# Engineering a nanobody against a mitomycin resistance protein

The target was a bacterial mitomycin resistance protein.

Target sequence: MNPTKVCRTRLYTLTDLPNIGEAMAEDLRLLGYETPQDITGSDPVIMYEMLCAVTGVRQDLCVIDVFWSVTDFLAGQPAQPWWNYTGQRKAYLNEMAKLR

Starting nanobody sequence: EVQLVESGGGLVQPGGSLTLSCAASGFTFIFSIMAWYRQAPGKKRELVAGVTPNGRGQYMDSVKGRFTISRDNAKNSVYLQMNSLRAEDTAVYYCAAAEIINPDYMDNYWGQGTLVTVSS

Structure prediction before any mutation:
């Protein structure tokens, strides 16, 4: 759903979440999530890794940004476009790579 | 060569406990997300638990409070402590890894699996 249309009191299906269309909702179901509440407390980088593992296909890293927008929203942050998370995702992954 | 070697599977009665272990080699373990998956007969492979390089765990709802994932970075090992086991926990359990290579790339690896049977 477009983040500007998300209603926190009407979270019934996965597509009610910010940045989640039907294709991404199917990906969330592959991870075992059935309802928006099932995602609460999840780590977006673990969600990305699990999706790559379940599908056998390396996903675009922007999927982390989408998942981060969802997990932050469920933790009480405003619904935001997924591209607002790209900077923090790159900073996080760059920090992990530097520790190598 | 990358290797993930699971151990600790077996037959256990309902309410019992098992500890699964996964020994990792051939990649940079301390920069990897580690996870346990399971696959029951006739079902899709599903995430059980994952742990970030800095030790943050995540669990599927059906195992929260019963299972604990942990890692020992000095031994390149990840563990799954399974308590209060139920018949529905019967599955082949797989160790998995996602190695963070750079901000634009991660690589994925899988173990061969270890069987857990929960039966009276």
């Amino acid at each position: 759903m477009n983040p500007t249309k998300v209603c926190r009191t009407r979270l019934y299906t996965l597509t009610d979440l910010p940045n989640i269309g039907e294709a991404m909702a199917e990906d969330l179901r592959l991870l075992g999530y059935e309802t928006p509440q099932d995602i609460t407390g999840s780590d977006p980088v673990i969600m990305y890794e699990m999706l790559c593992a379940v599908t056998g296909v390396r996903q675009d890293l922007c999927v982390i940004d989408v998942f981060w927008s969802v997990t932050d929203f469920l933790a009480g942050q405003p619904a935001q476009p997924w591209w607002n998370y790209t900077g923090q995702r790159k900073a996080y992954l760059n920090e992990m790579a530097k520790l190598r | 060569e990358v290797q993930l070697v699971e151990s600790g599977g077996g037959l256990v009665q309902p309410g019992g406990s098992l500890t699964l272990s996964c020994a990792a080699s051939g990649f940079t373990f301390i920069f990897s997300i580690m996870a346990w998956y399971r696959q029951a007969p006739g079902k899709k492979r599903e995430l059980v638990a994952g742990v970030t390089p800095n030790g943050r765990g995540q669990y599927m709802d059906s195992v929260k409070g019963r299972f604990t994932i942990s890692r020992d970075n000095a031994k390149n090992s990840v563990y799954l402590q399974m308590n209060s086991l139920r018949a529905e926990d019967t599955a082949v359990y797989y160790c998995a890894a996602a190695e963070i290579i750079n901000p634009d790339y991660m690589d994925n690896y899988w173990g061969q699996g270890t069987l857990v049977t929960v039966s009276s």

All structures and binding outcomes described here were predicted by computation rather than measured.

## 1. Q58M and M106Y

When introduced into the starting nanobody, Q58M and M106Y impaired predicted binding. In CDR2, Q58 had hydrogen-bonded to target Y33 and the backbone of D43 while resting against S42 and I46. In CDR3, M106 had packed against target Y48 and made a backbone hydrogen bond to R58. Methionine cannot reproduce glutamine's hydrogen bonds, but the variant had no reliable pose, and neither mutation could be blamed alone.

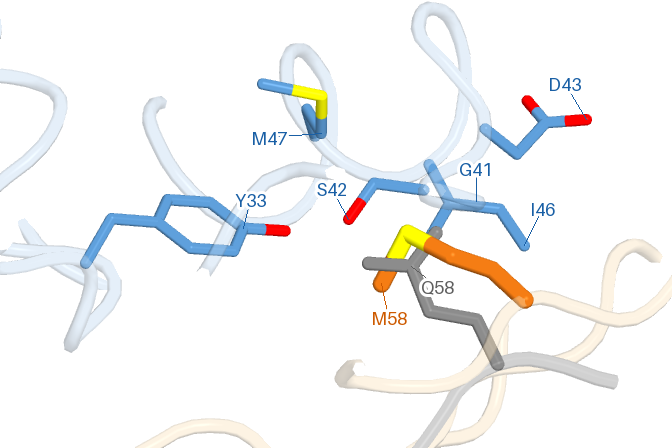
Q58M near target Y33, S42, D43 and I46, with the old side chain gray, the new one orange and target residues blue. In every panel, a dashed line is a polar contact in that particular model; the discussion ignores those that don't recur across predictions.

## 2. A98N

Carrying A98N, the binder was predicted to bind worse than the working design, still the starting sequence. The methyl group of A98, in CDR3, had lain against target E49. The variant could not be placed with confidence, possibly because the site leaves little room for a larger, polar side chain.

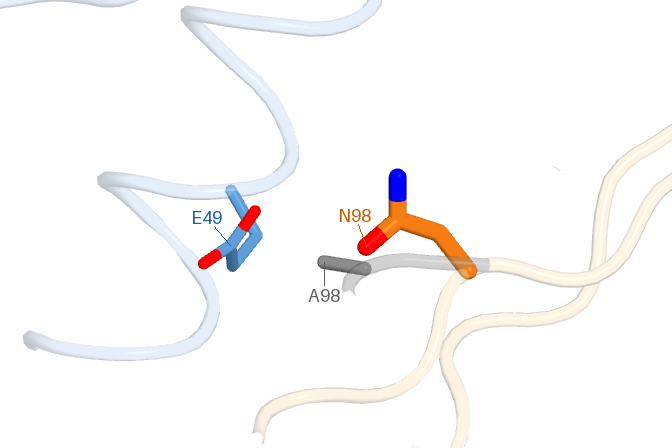
A98N beside target E49.

## 3. M106G

The modelled interaction of the M106G variant lost strength against the working design. Glycine removed the CDR3 side chain that had met target Y48, and no dependable pose emerged. Lost hydrophobic packing and a more flexible loop were both plausible causes.

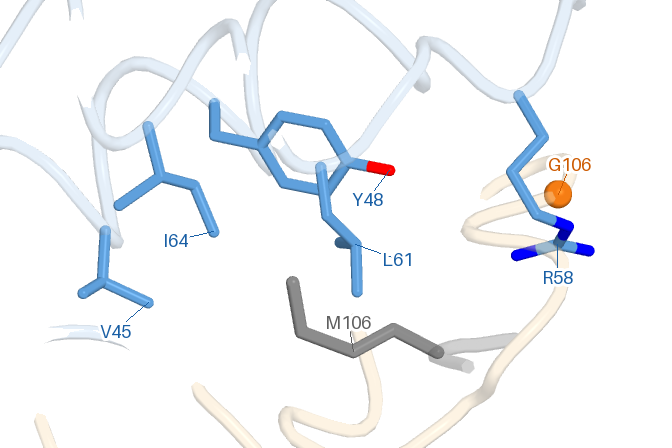
M106G laid onto the earlier design's pose, near target Y48, R58 and L61.

## 4. F31Y and D107N

Together, F31Y and D107N weakened predicted binding. F31, in CDR1, had packed against target L99 and R100, whereas D107, in CDR3, had only grazed target R58. The mutations added a hydroxyl to a packing ring and removed a negative charge near an arginine. With the variant's placement uncertain, either could have been responsible.

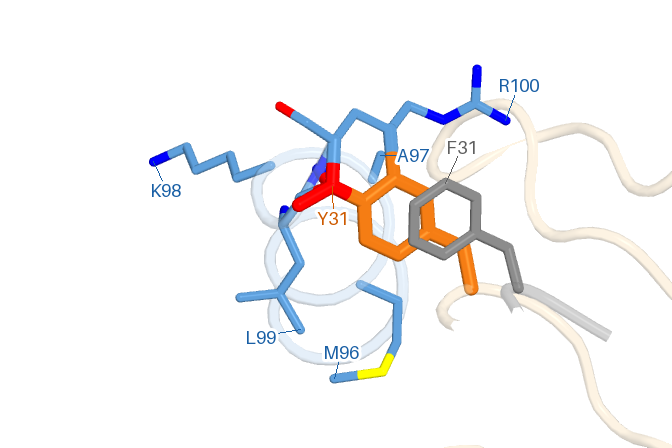
F31Y near target M96, L99 and R100.

## 5. R56Y

With R56Y, the binder was expected to bind less well than the working design. R56, in CDR2, had made only glancing contact with target G41, D43 and I46, and the variant found no convincing pose. Such light contacts explained little, although tyrosine may have cost an electrostatic attraction to target D43.

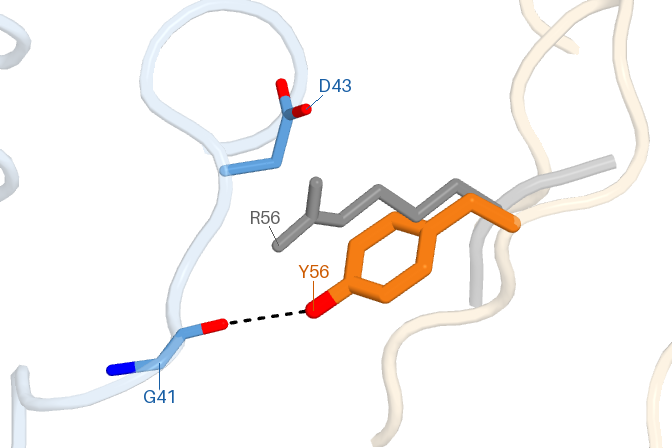
R56Y near target G41 and D43.

## 6. F31Y and A35S

The variant combining F31Y and A35S, both in CDR1, made a weaker computed interaction than the working design. F31 had rested on target L99 and R100, while binder A35 had no consistent partner on the target. The new contacts could not be assigned. A second loss involving tyrosine cast suspicion on F31Y, but it was never tested alone.

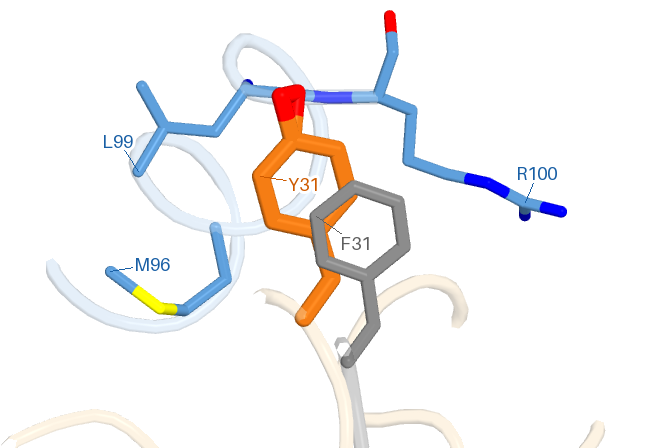
F31Y beside target M96, L99 and R100.

## 7. T28V

Introducing T28V impaired predicted binding. T28, in CDR1, had merely brushed target R100, and the variant's pose was unresolved. Valine resembles threonine in shape but lacks its hydroxyl, so polarity may have mattered, though the contacts did not establish this. The starting sequence remained the working design.

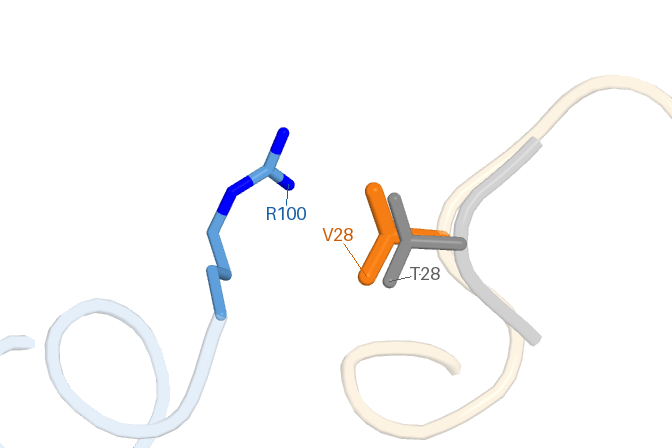
T28V laid onto the earlier design's pose, beside target R100.

## 8. F31V and N54D

Carrying F31V and N54D, the binder was predicted to bind far better than the working design. The smaller V31 kept the contacts with target L99 and R100 and added M96. In CDR2, N54 had lacked a steady partner, whereas D54 packed against target Y92 and hydrogen-bonded to it, as suits a carboxylate near a tyrosine. Binder I30, R56 and I100 also gained packing against target L99, Y92 and A97, respectively. The gain belonged to the pair, and both mutations were carried forward.

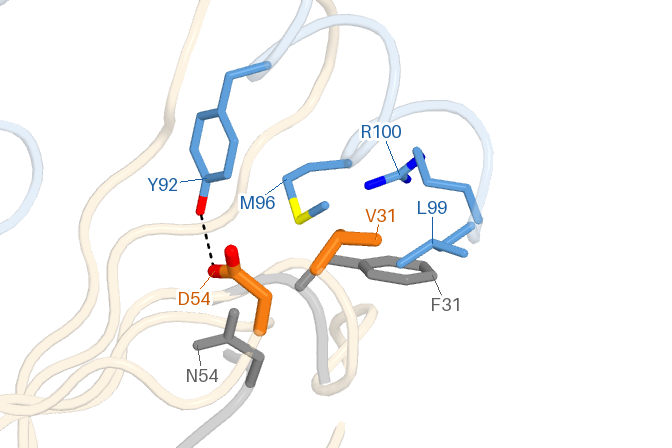
F31V and N54D with target Y92, M96, L99 and R100.

## 9. V31L and A98R

The modelled interaction of the variant with V31L and A98R was far weaker than that of the working design. L31 held none of valine's contacts with target M96, L99 and R100. Binder R98 formed a salt bridge with target E49 but brought its positive charge close to target R58. The pose shifted, and binder T28, Y37 and R56 lost packing against target R100, A53 and Y92, respectively. The new salt bridge apparently could not offset this disruption.

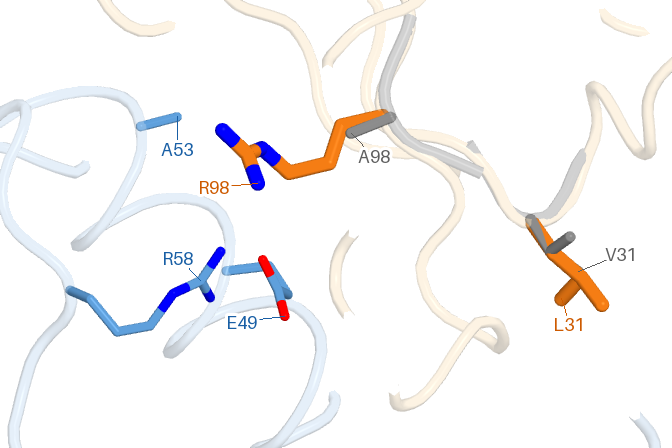
V31L and A98R, with the old binder laid onto the new pose and target E49, A53 and R58 drawn.

## 10. M106I

M106I had essentially no effect on predicted binding and was not retained. Methionine had packed against target Y48, while isoleucine met target L61 and L93. One hydrophobic contact seemed able to replace another, an exchange that glycine could not have offered.

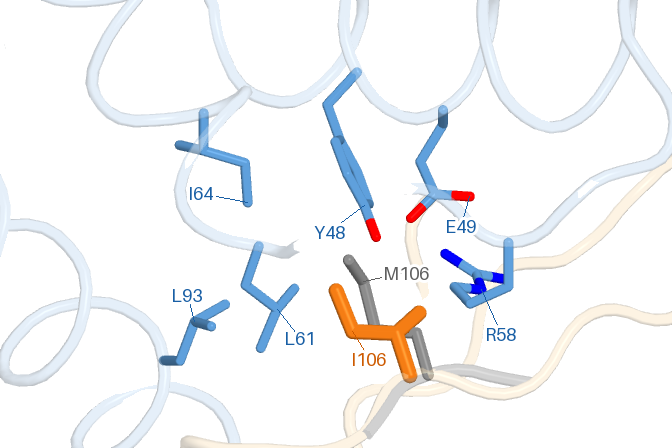
M106I among target Y48, L61 and L93.

## 11. G57T

With G57T, the binder was predicted to bind better, and this variant became the working design. Both glycine and threonine at this CDR2 position only skimmed target I46, so the contacts did not explain the gain. Threonine allows fewer backbone conformations and may have steadied the loop.

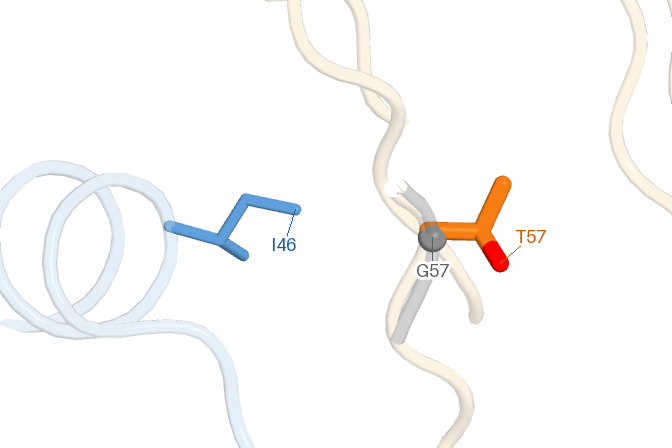
G57T beside target I46.

## 12. D54T

The computed interaction of the D54T variant lost strength against the working design. T54 still touched target M96 but gave up aspartate's hydrogen bond and packing with Y92, and binder R56 lost its packing on that tyrosine too. This single mutation supported a real contribution from D54, which was kept.

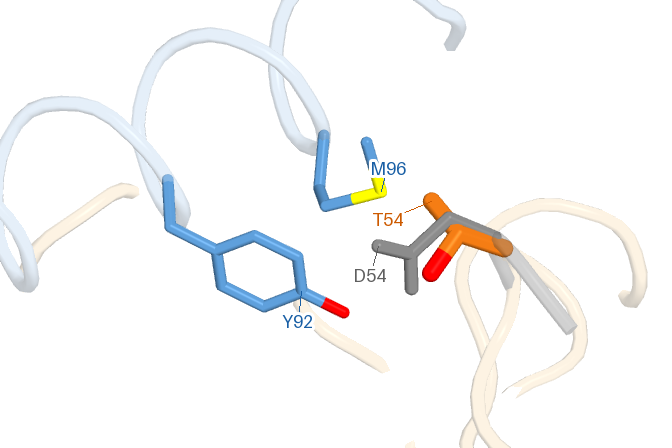
D54T near target Y92 and M96.

## 13. R56K and T57I

Introduced together, R56K and T57I left predicted binding about the same. In the working design, R56 formed a salt bridge with target D43 and lay against Y92, whereas K56 simply packed against D43. Binder position 57 stayed in marginal contact with target I46, and binder V31 gained packing on target A97. Gains and losses may have balanced, and neither mutation was adopted.

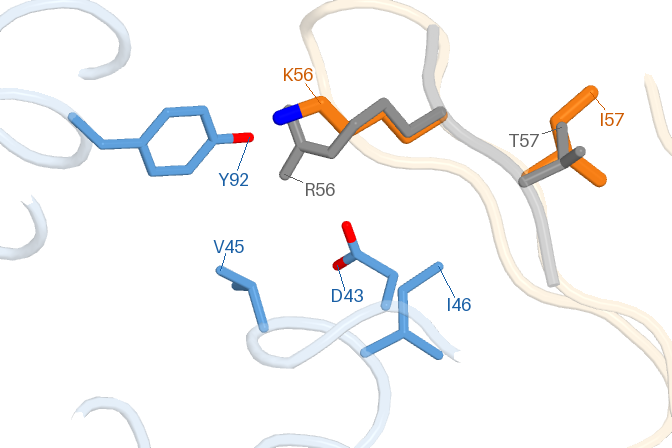
R56K and T57I near target D43, I46 and Y92.

## 14. V31P and N108F

Carrying V31P and N108F, the binder was expected to bind better than the working design. P31 kept only target R100 among valine's partners. In CDR3, F108 exchanged asparagine's hydrogen bonds to target E49 and R58 for packing against E49 and C52. Binder I33 gained contact with target E49 as binder A98 lost it, and binder D61 no longer sat near the like charge of target D38. A stiffer CDR1 or the new aromatic surface could have helped, and both mutations entered the working design.

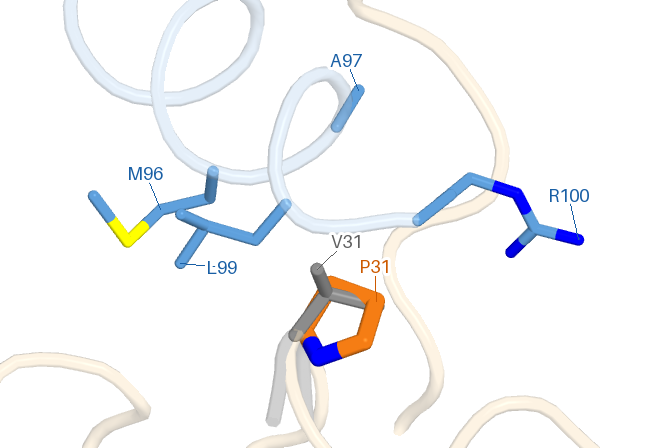
V31P near target M96, L99 and R100.

## 15. A98S and I100T

The variant with A98S and I100T made a far weaker modelled interaction than the working design. S98 gained a hydrogen bond to target E49. T100, also in CDR3, still met target L93, M96 and A97 but lost the backbone hydrogen bond to R100. Elsewhere, CDR1 contacts rearranged and binder D54 lost its hydrogen bond to target Y92. Threonine probably suited the hydrophobic patch less well than isoleucine, although the two mutations were not separated.

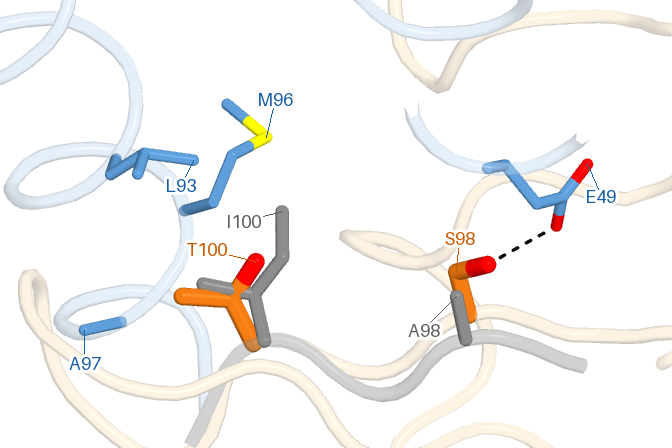
I100T and A98S with target E49, L93, M96 and A97.

## 16. T52L

When introduced into the working design, T52L impaired predicted binding. T52, in CDR2, had packed against target I46. Leucine reached target V45 as well, but binder I33 lost its own contact with V45. The larger side chain appeared to displace a neighbour from a useful position.

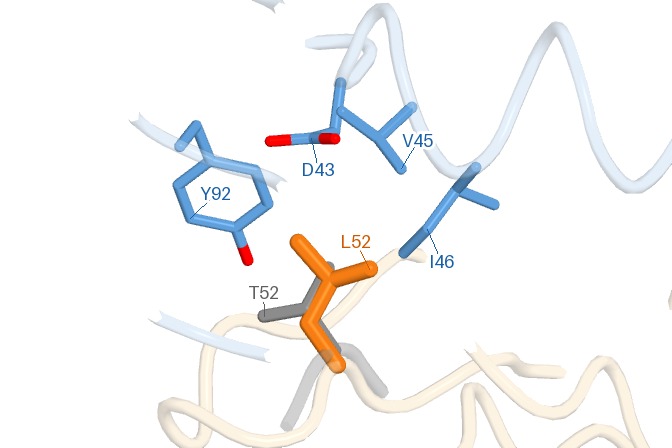
T52L beside target V45 and I46.

## 17. D54V and I101Y

With D54V and I101Y, the binder was predicted to bind far worse than the working design. V54 kept contact with target M96 but lost Y92, as threonine had. In CDR3, I101 had scarcely reached target A97 and R100. Y101 packed against R100, while neighbouring binder I100 lost its backbone hydrogen bond to that arginine and its packing on target A97. Binder D61 again approached target D38. Either mutation may have contributed, and neither was kept.

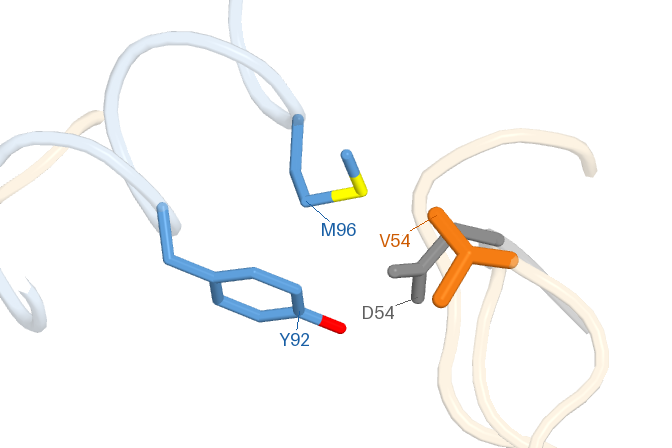
D54V near target Y92 and M96.

## The final design and what the target favors

The best design overall was variant 14, which carried F31P, N54D, G57T and N108F relative to the start. It had a confidently modelled interface and was predicted to bind far better than the starting nanobody.

Final sequence: EVQLVESGGGLVQPGGSLTLSCAASGFTFIPSIMAWYRQAPGKKRELVAGVTPDGRTQYMDSVKGRFTISRDNAKNSVYLQMNSLRAEDTAVYYCAAAEIINPDYMDFYWGQGTLVTVSS

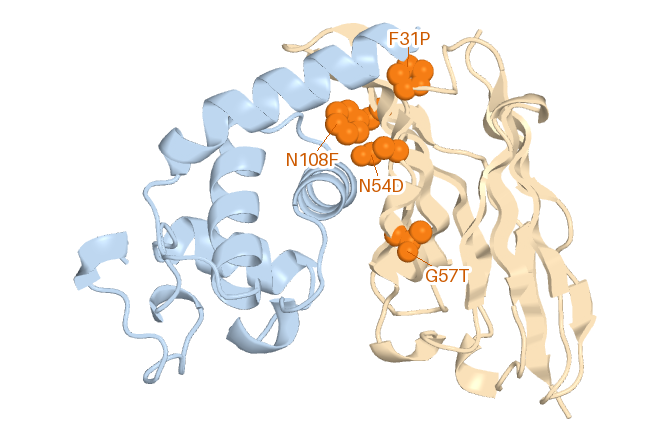
The final complex, with the target pale blue, the binder pale orange and side chains that differ from the start as orange spheres.

The predictions favored hydrophobic coverage of two helical stretches of the target. Binder I33, Y37, L47, T52, M106, F108 and W110 covered the stretch from target V45 to A53, while binder P53, I100 and P103 covered target L93 to A97. Binder position 106 accepted methionine or isoleucine. Position 31 fared best with compact valine or proline, and position 108 with phenylalanine, although these were tested only in paired mutations.

Specific polar partners complemented this packing. The best supported was binder D54 with target Y92. The final model also paired binder R56 with target D43, binder Q58 with target Y33, binder Y105 and D107 with target R58, and binder T28, E99 and the I100 backbone with target R100. At binder position 57, a β-branched residue was preferred to glycine.

The predictions argued against glycine at binder position 106, valine at 28, leucine at 52, tyrosine at 56 and replacement of D54. Less directly, they disfavored tyrosine at 31 or 101 and threonine at 100. Every variant that replaced the small binder A98 lost predicted strength, even when it added a hydrogen bond or salt bridge to target E49. A new contact was therefore best judged alongside the contacts lost with it.